Interviewer: The target is a glutaredoxin domain-containing protein from Bacillaceae: MDKEILVYSSNNCSFCAKLKSWLDENNIPYINRDIDVPEIQKEFEKFNIYGIPVIFITDKNTKKTTRIVGFQPDAIKQVLEL

The starting antibody Fv, numbered sequentially along each chain, is: VH: QVQLVESGGGVVQPGRSLRLSCAASGFTFSKDAMHWVRQTPDRGLEWVAIIYDDGNNKFYADSVKGRFTISRDNYKNTLYLQMNSLRAEDTAVYFCARDVTDYEPGTLHLYWGQGTLVTVSS VL: DIQMTQSPSTLSASVGDRVTITCRASQSIFSYLAWYQQKPGKAPKLLIYKASNLHTGVPSRFSGSGSGTEFTLTISGLQPDDFVTYYCLQYLIGPTFGQGTKVEIK

Folding the sequences together gives this model.
Amino acid sequence: MDKEILVYSSNNCSFCAKLKSWLDENNIPYINRDIDVPEIQKEFEKFNIYGIPVIFITDKNTKKTTRIVGFQPDAIKQVLEL
Amino acid sequence: QVQLVESGGGVVQPGRSLRLSCAASGFTFSKDAMHWVRQTPDRGLEWVAIIYDDGNNKFYADSVKGRFTISRDNYKNTLYLQMNSLRAEDTAVYFCARDVTDYEPGTLHLYWGQGTLVTVSS
Amino acid sequence: DIQMTQSPSTLSASVGDRVTITCRASQSIFSYLAWYQQKPGKAPKLLIYKASNLHTGVPSRFSGSGSGTEFTLTISGLQPDDFVTYYCLQYLIGPTFGQGTKVEIK
């Protein structure tokens, strides 16, 4: 896949579980960053985003990153050209 | 000096539409998320919507989903709220609020405008 | 949406009293809770962020505590300007205010 997908999520978040299940069902690989971990929580805070999950999709060729906040499967499909 | 000036409020009949504007100055508007928050004397503060700096990530309170649209014009430094299918319960003072990013990370620090009154009545 | 239940709705007290306002979240929000003060006819002002951190310029008589689902704002030694309305606000998953607490003079 020409895109890298980074997911900020929590284990106590139902929309995070929905997103991860949806990605798995569609065979879309991703890197999970667990905000329950204090170091990751500090990293996430720097974005000033008030919603989880947060998905960053980076095109490996152009290096352009698209941010998607919340569980938005239609937006993910569009960015991934599915 | 940071300024947020809301406009477009007024009296409107149920089922009609209204568009609120918020003119921003004194900060880099295009770098900050922006909010609409409304208030009534009996229900207090209610968060309505947020739009992130990219203009594409938008979220709405359940009470307004499908009826309200938040948008922004980063060239004009203006935030908008399009309110359709208005109901009596939408009567409130509507505040524009800047999500201040030059504070410590993980701080939800809102800088508020003065508000504009929307009255939905027959 | 995360529901925030704020109590009490109204609190009667005297100058110098210690008062406590509570907010309960419907699910864990870690420490992503703020407290706002609002005077009549004015925009809300931030008092406390991340549950316990005093915002710049806020008097030390204000303190916040809690994590997870239960949070408290304590005002030690109420002053005349403190007889106003207070709101909690969660900001982990879409901001949600509590119903507010009006602090009234006894």

Designer: All structures and binding changes here come from computed predictions for each variant, not from measurements.

Interviewer: Heavy p.Leu108Gly with light p.Phe30Trp: good idea or bad idea for binding?

Designer: Bad idea; predicted binding drops. In the baseline, heavy Leu108 in CDR-H3 rests against target Tyr50, and light Phe30 in CDR-L1 covers target Ser10, Ile35 and Asp36. The variant has no reliable docked position. Glycine removes a hydrophobic side chain and tryptophan adds bulk, so either could be responsible.

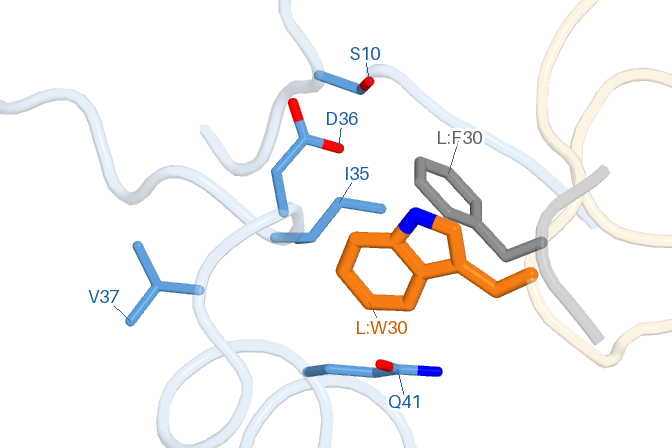
Light p.Phe30Trp near target Ser10, Ile35 and Asp36, with the old side chain gray, the new one orange and target residues blue. Dashes in these pictures mark polar contacts in a single prediction; the description keeps to bonds found in a majority of the models.

Interviewer: What does heavy p.Thr107Leu do to binding?

Designer: It weakens predicted binding. This CDR-H3 threonine hydrogen-bonds to target Tyr50 through its backbone, and with leucine the model cannot settle on a complex. Leucine has the same backbone atoms, so the contacts don't explain the loss.

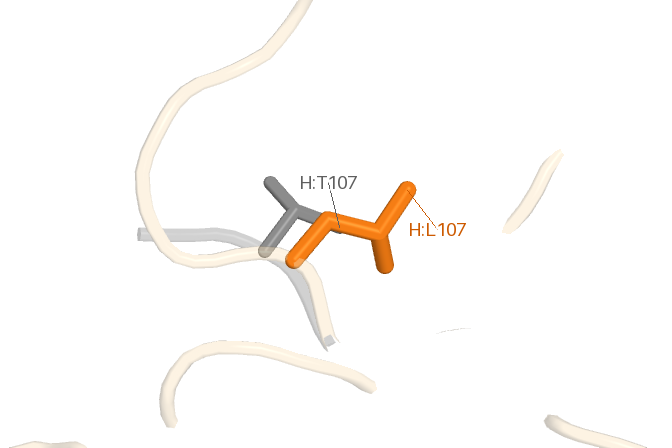
Heavy p.Thr107Leu, with no target residue close enough to draw.

Interviewer: Does light p.Gly94Thr hurt binding?

Designer: Yes, it is predicted to hurt. Light Gly94 in CDR-L3 makes a backbone-to-backbone hydrogen bond with target Tyr50, whereas the threonine variant docks uncertainly. Such a close approach may need glycine's small size or its freedom to bend.

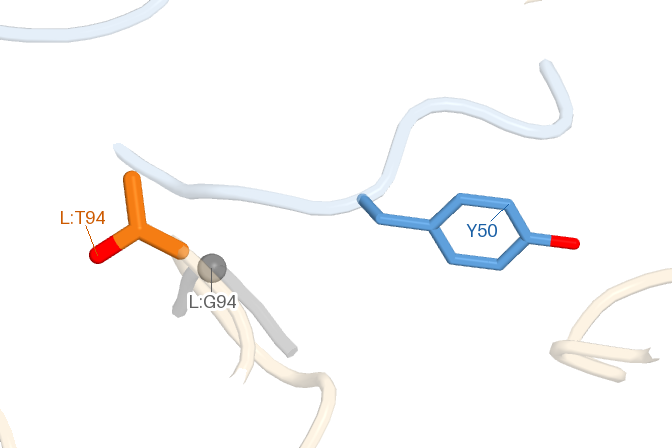
Light p.Gly94Thr beside target Tyr50.

Interviewer: In what direction, if any, would heavy p.Thr101Leu with light p.Ile93Leu move binding?

Designer: Downward, in the prediction. Heavy Thr101 in CDR-H3 only grazes target Asn48, while light Ile93 in CDR-L3 leans on target Ile52. No dependable complex emerges. One swap removes a hydroxyl and the other moves a side-chain branch, and their effects can't be separated.

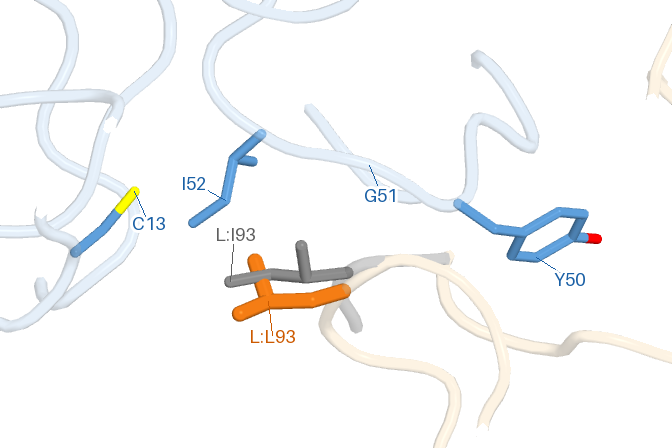
Light p.Ile93Leu, overlaid on the baseline pose, near target Tyr50, Gly51 and Ile52.

Interviewer: How does light p.Ile93Lys look for binding?

Designer: Poor; modelled binding deteriorates. Isoleucine's contact with target Ile52 gives way to an uncertain placement of the antibody. A long, positively charged side chain may be hard to accommodate against that nonpolar residue.

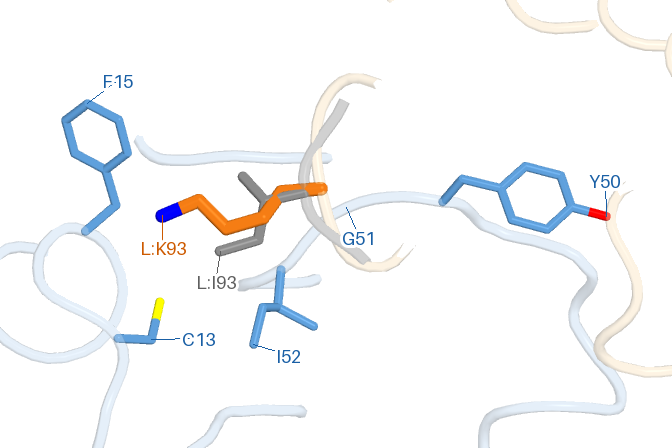
Light p.Ile93Lys near target Cys13, Phe15 and Ile52.

Interviewer: Is heavy p.Asp53Leu a good idea or a bad one?

Designer: A bad one, as predicted affinity falls. Heavy Asp53 in CDR-H2 forms a salt bridge with Arg67, on a target strand. Leucine is roughly similar in shape but uncharged, and its docking is unresolved, which suggests that the charge matters.

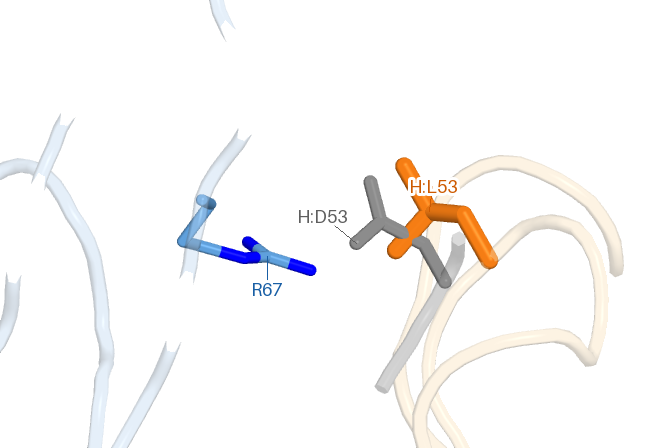
Heavy p.Asp53Leu, overlaid on the baseline pose, near target Arg67.

Interviewer: What does heavy p.Asp53Tyr do?

Designer: It weakens computed binding, again without a trustworthy complex. Tyrosine can hydrogen-bond or stack with arginine, but apparently neither replaces the salt bridge to target Arg67.

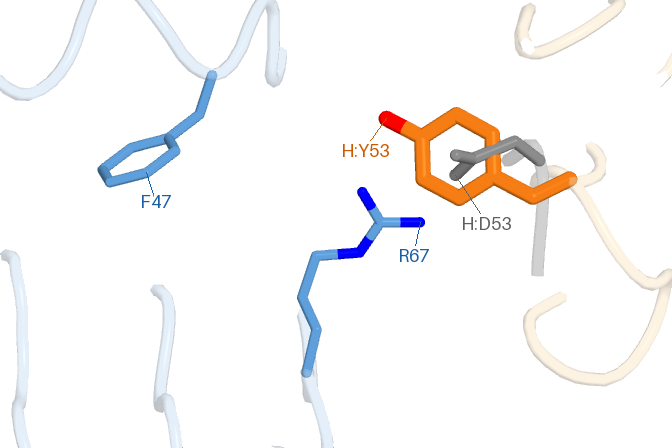
Heavy p.Asp53Tyr, overlaid on the baseline pose, near target Phe47 and Arg67.

Interviewer: Does heavy p.Asp53Tyr hurt when paired with light p.Phe30Ser?

Designer: Yes, the pair is expected to hurt. It gives up both the salt bridge to target Arg67 and the ring against target Ser10, Ile35 and Asp36, and no clear binding mode remains. The heavy swap is unfavorable alone, so this says little about serine.

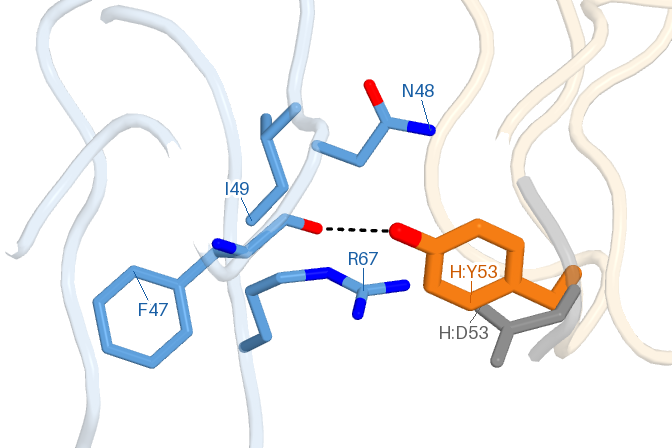
Heavy p.Asp53Tyr near target Phe47, Asn48, Ile49 and Arg67.

Interviewer: Which way, if any, would heavy p.Asn57Arg move binding?

Designer: Downward, the model says. Heavy Asn57 in CDR-H2 hydrogen-bonds to the backbone of target Arg67 and Val69 and nestles against Val69. With arginine, the docking is doubtful. A short amide suits an exposed strand edge, whereas arginine probably overreaches and brings positive charge near target Arg67.

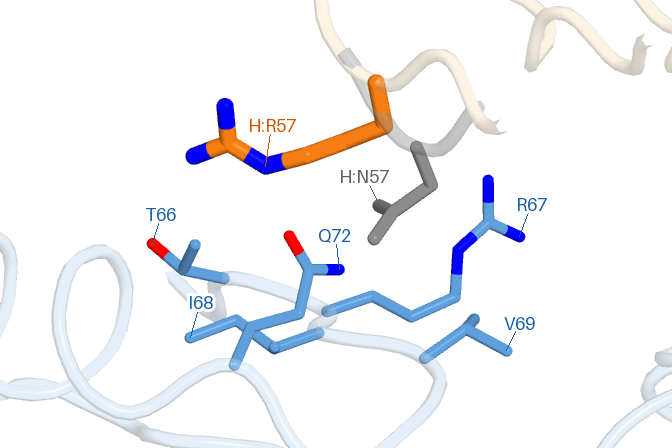
Heavy p.Asn57Arg, overlaid on the baseline pose, near target Arg67, Ile68 and Val69.

Interviewer: How does heavy p.Phe59Trp with light p.Lys50Gln look?

Designer: Poor, with weaker predicted binding. Heavy Phe59 in CDR-H2 lies on target Val69 and Gly70, and light Lys50 in CDR-L2 forms a salt bridge with Glu45 on a target helix. The variant finds no convincing fit. The larger ring, the missing charge or both could be the cause.

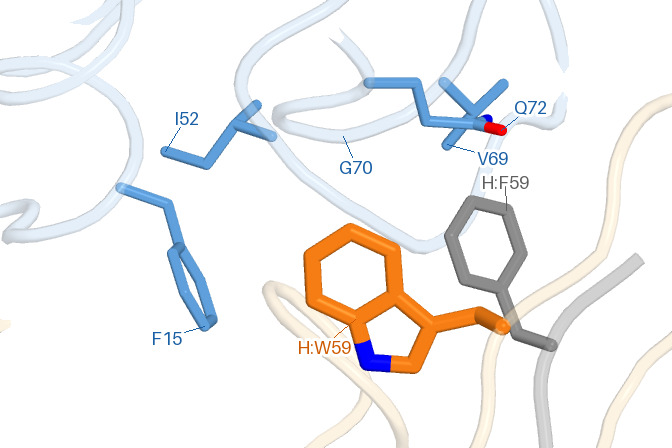
Heavy p.Phe59Trp near target Phe15, Val69 and Gly70.

Interviewer: Heavy p.Leu108Val: good idea or bad idea?

Designer: Bad idea; expected affinity drops. Leucine reaches target Tyr50, while valine leaves the complex ill-defined. Valine is still hydrophobic but shorter, so reach may matter, which would also fit the earlier variant with glycine here.

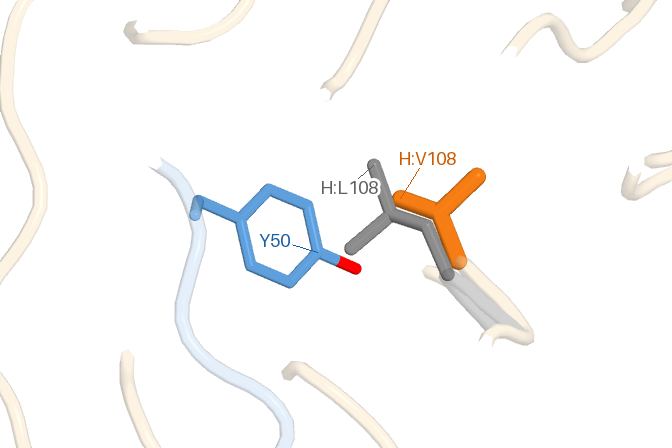
Heavy p.Leu108Val beside target Tyr50.

Interviewer: What does light p.Phe30Arg do to binding?

Designer: Nothing notable; predicted binding holds steady. In place of the ring's contacts with target Ser10, Ile35 and Asp36, arginine lies against Asp36 and forms a salt bridge with it. It also hydrogen-bonds to target Gln41 and the Ile35 backbone. These polar contacts seem only to offset the lost packing, and the baseline keeps phenylalanine.

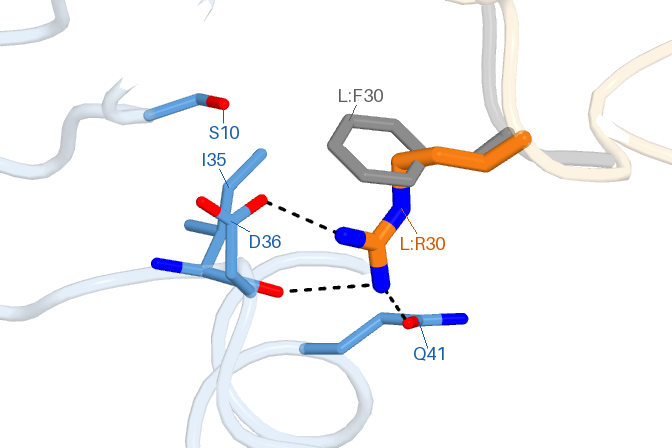
Light p.Phe30Arg near target Ser10, Ile35, Asp36 and Gln41.

Interviewer: Does heavy p.Gly106Lys with light p.Tyr91Ile hurt binding?

Designer: No, it helps greatly in the prediction, and both swaps enter the baseline. Heavy Gly106 in CDR-H3 only brushes target Glu45 and Asn48. Lysine lies along target Glu45 and Tyr50, hydrogen-bonds to Asn48 through its own backbone, and also bonds to the Ile49 backbone. Light residue 91 in CDR-L3 touches target Tyr50 as either tyrosine or isoleucine.

The surroundings shift too. Heavy His35 and Ile50 now press against target Tyr50, and heavy Leu108 takes over from Thr107 in making a backbone hydrogen bond to it. Light Leu92 loses its packing against target Ile52. A snugger enclosure of target Tyr50 may explain the gain, but neither swap can be credited alone.

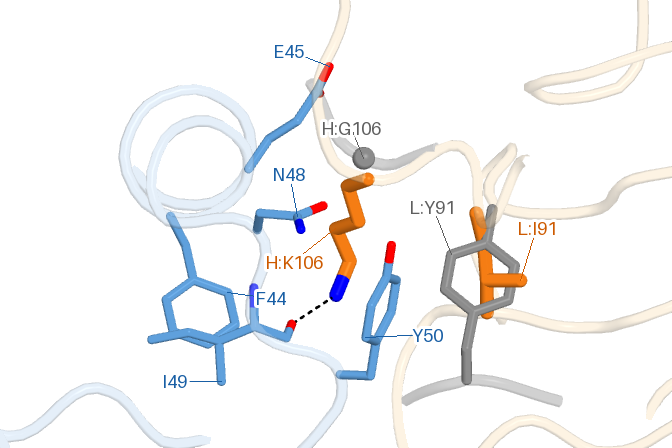
Heavy p.Gly106Lys and light p.Tyr91Ile near target Glu45, Asn48, Ile49 and Tyr50.

Interviewer: In what direction, if any, would light p.Leu92Phe move binding?

Designer: Upward, by the prediction, so it joins the baseline. This CDR-L3 leucine now merely skims target Ile35, Ile49, Tyr50 and Gly51. Phenylalanine settles against Ile35, its larger ring probably filling space that leucine leaves open.

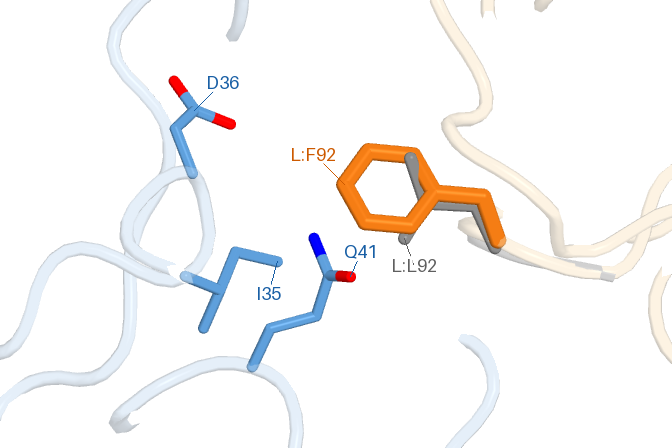
Light p.Leu92Phe near target Ile35, Asp36 and Gln41.

Interviewer: How does light p.Ile93Gln look?

Designer: Promising: modelled binding improves, and the swap is carried forward. Glutamine keeps isoleucine's contacts with target Gly51 and Ile52 and adds a hydrogen bond to the Ile52 backbone. A neutral amide can pair with backbone as leucine cannot, and without lysine's charge. Those two appear on an earlier baseline, though, and leucine with a second swap, so the comparison is loose.

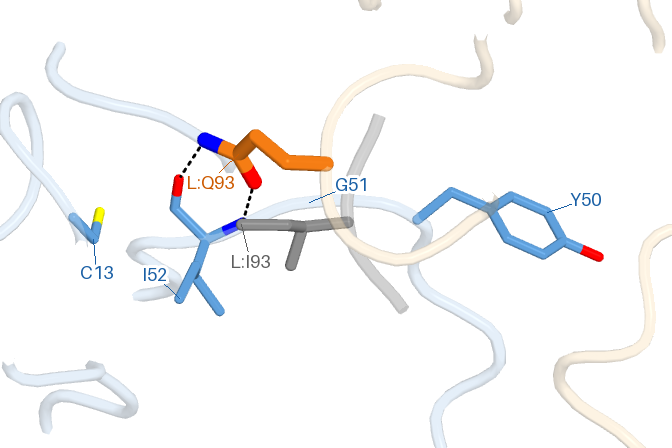
Light p.Ile93Gln near target Tyr50, Gly51 and Ile52.

Interviewer: And light p.Lys50Asn, good idea or bad?

Designer: Bad; predicted affinity drops sharply. Asparagine is too short and lacks the charge to reproduce the salt bridge with target Glu45, and the model loses confidence in the docking. Together with the earlier variant carrying glutamine here, this suggests a neutral amide is no substitute for lysine.

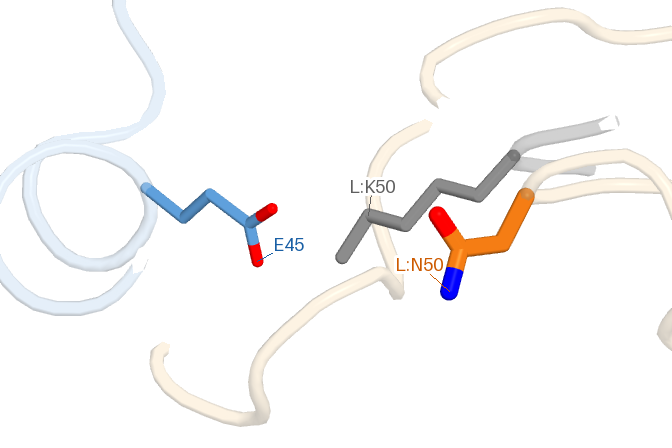
Light p.Lys50Asn, overlaid on the baseline pose, near target Glu45.

Interviewer: What does heavy p.Tyr52Trp with light p.Phe30Tyr do?

Designer: It greatly weakens predicted binding. Heavy Tyr52 in CDR-H2 rests on target Ile49 and hydrogen-bonds to the Tyr50 backbone. Tryptophan bonds to the target Asn48 backbone instead and touches Ile49, Arg67 and Val69. Light residue 30 trades packing on target Asp36 and Gln41 for a hydrogen bond to Asp36.

Meanwhile, heavy Asn57 no longer packs against target Val69, nor heavy Phe59 against target Gly51. The bigger ring may displace its neighbors, but the light swap could contribute too.

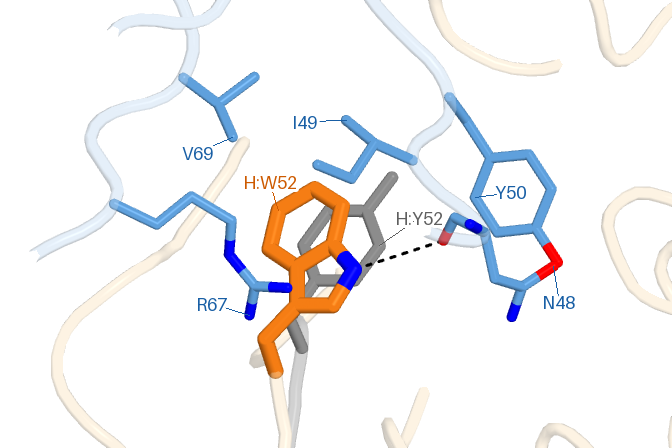
Heavy p.Tyr52Trp near target Asn48, Ile49, Tyr50, Arg67 and Val69.

Interviewer: Does heavy p.Asp54Leu hurt binding?

Designer: Yes, the predicted loss is large. Heavy Asp54 in CDR-H2 forms a salt bridge with target Arg67, while leucine makes no lasting target contact. Heavy Asp53 loses its own bridge as well, and heavy Asn57 loses its hydrogen bonds to the target strand. Heavy Tyr52 gains one to the target Asn48 backbone, apparently too little to compensate. Asp54 seems to hold this whole network in place.

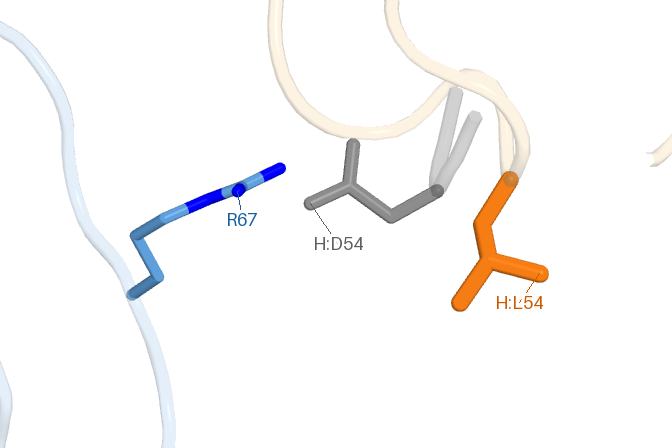
Heavy p.Asp54Leu near target Arg67.

Interviewer: Which design comes out best overall?

Designer: The one combining heavy p.Gly106Lys with light p.Tyr91Ile, p.Leu92Phe and p.Ile93Gln. Its predicted binding is far better than the starting design's, and its interface is modelled with confidence.

Its sequence is: VH: QVQLVESGGGVVQPGRSLRLSCAASGFTFSKDAMHWVRQTPDRGLEWVAIIYDDGNNKFYADSVKGRFTISRDNYKNTLYLQMNSLRAEDTAVYFCARDVTDYEPKTLHLYWGQGTLVTVSS VL: DIQMTQSPSTLSASVGDRVTITCRASQSIFSYLAWYQQKPGKAPKLLIYKASNLHTGVPSRFSGSGSGTEFTLTISGLQPDDFVTYYCLQIFQGPTFGQGTKVEIK

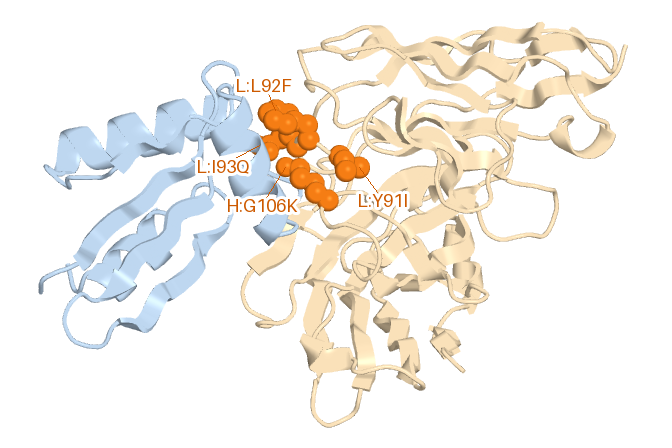
The whole final complex, with the target pale blue, the binder pale orange and the side chains that differ from the start as orange spheres.

Interviewer: So what does this target want from a binder?

Designer: The predictions favor enclosing the target's loop residue Tyr50. Heavy His35, Ile50, Asp99, Lys106 and Leu108 surround it, along with light Ile91 and Pro95, while heavy Tyr52 and light Gly94 hydrogen-bond to its backbone. Heavy Lys106 and light Ile91 are supported only as a pair.

On either side, they favor matched charges: aspartates at heavy 53 and 54 for target Arg67, and lysine at light 50 for target Glu45. Neutral amides suit exposed target backbone, with heavy Asn57 at the strand and light Gln93 at Ile52. An aromatic ring at light 92 suits target Ile35, and light 30 accepts phenylalanine or, on the starting design, arginine.

The predictions argue against removing those salt bridges, shortening heavy Leu108, enlarging light Gly94, or putting leucine at heavy 107, arginine at heavy 57 or lysine at light 93. Tryptophan at heavy 52, heavy 59 or light 30 also warrants caution, although each appears only alongside another swap.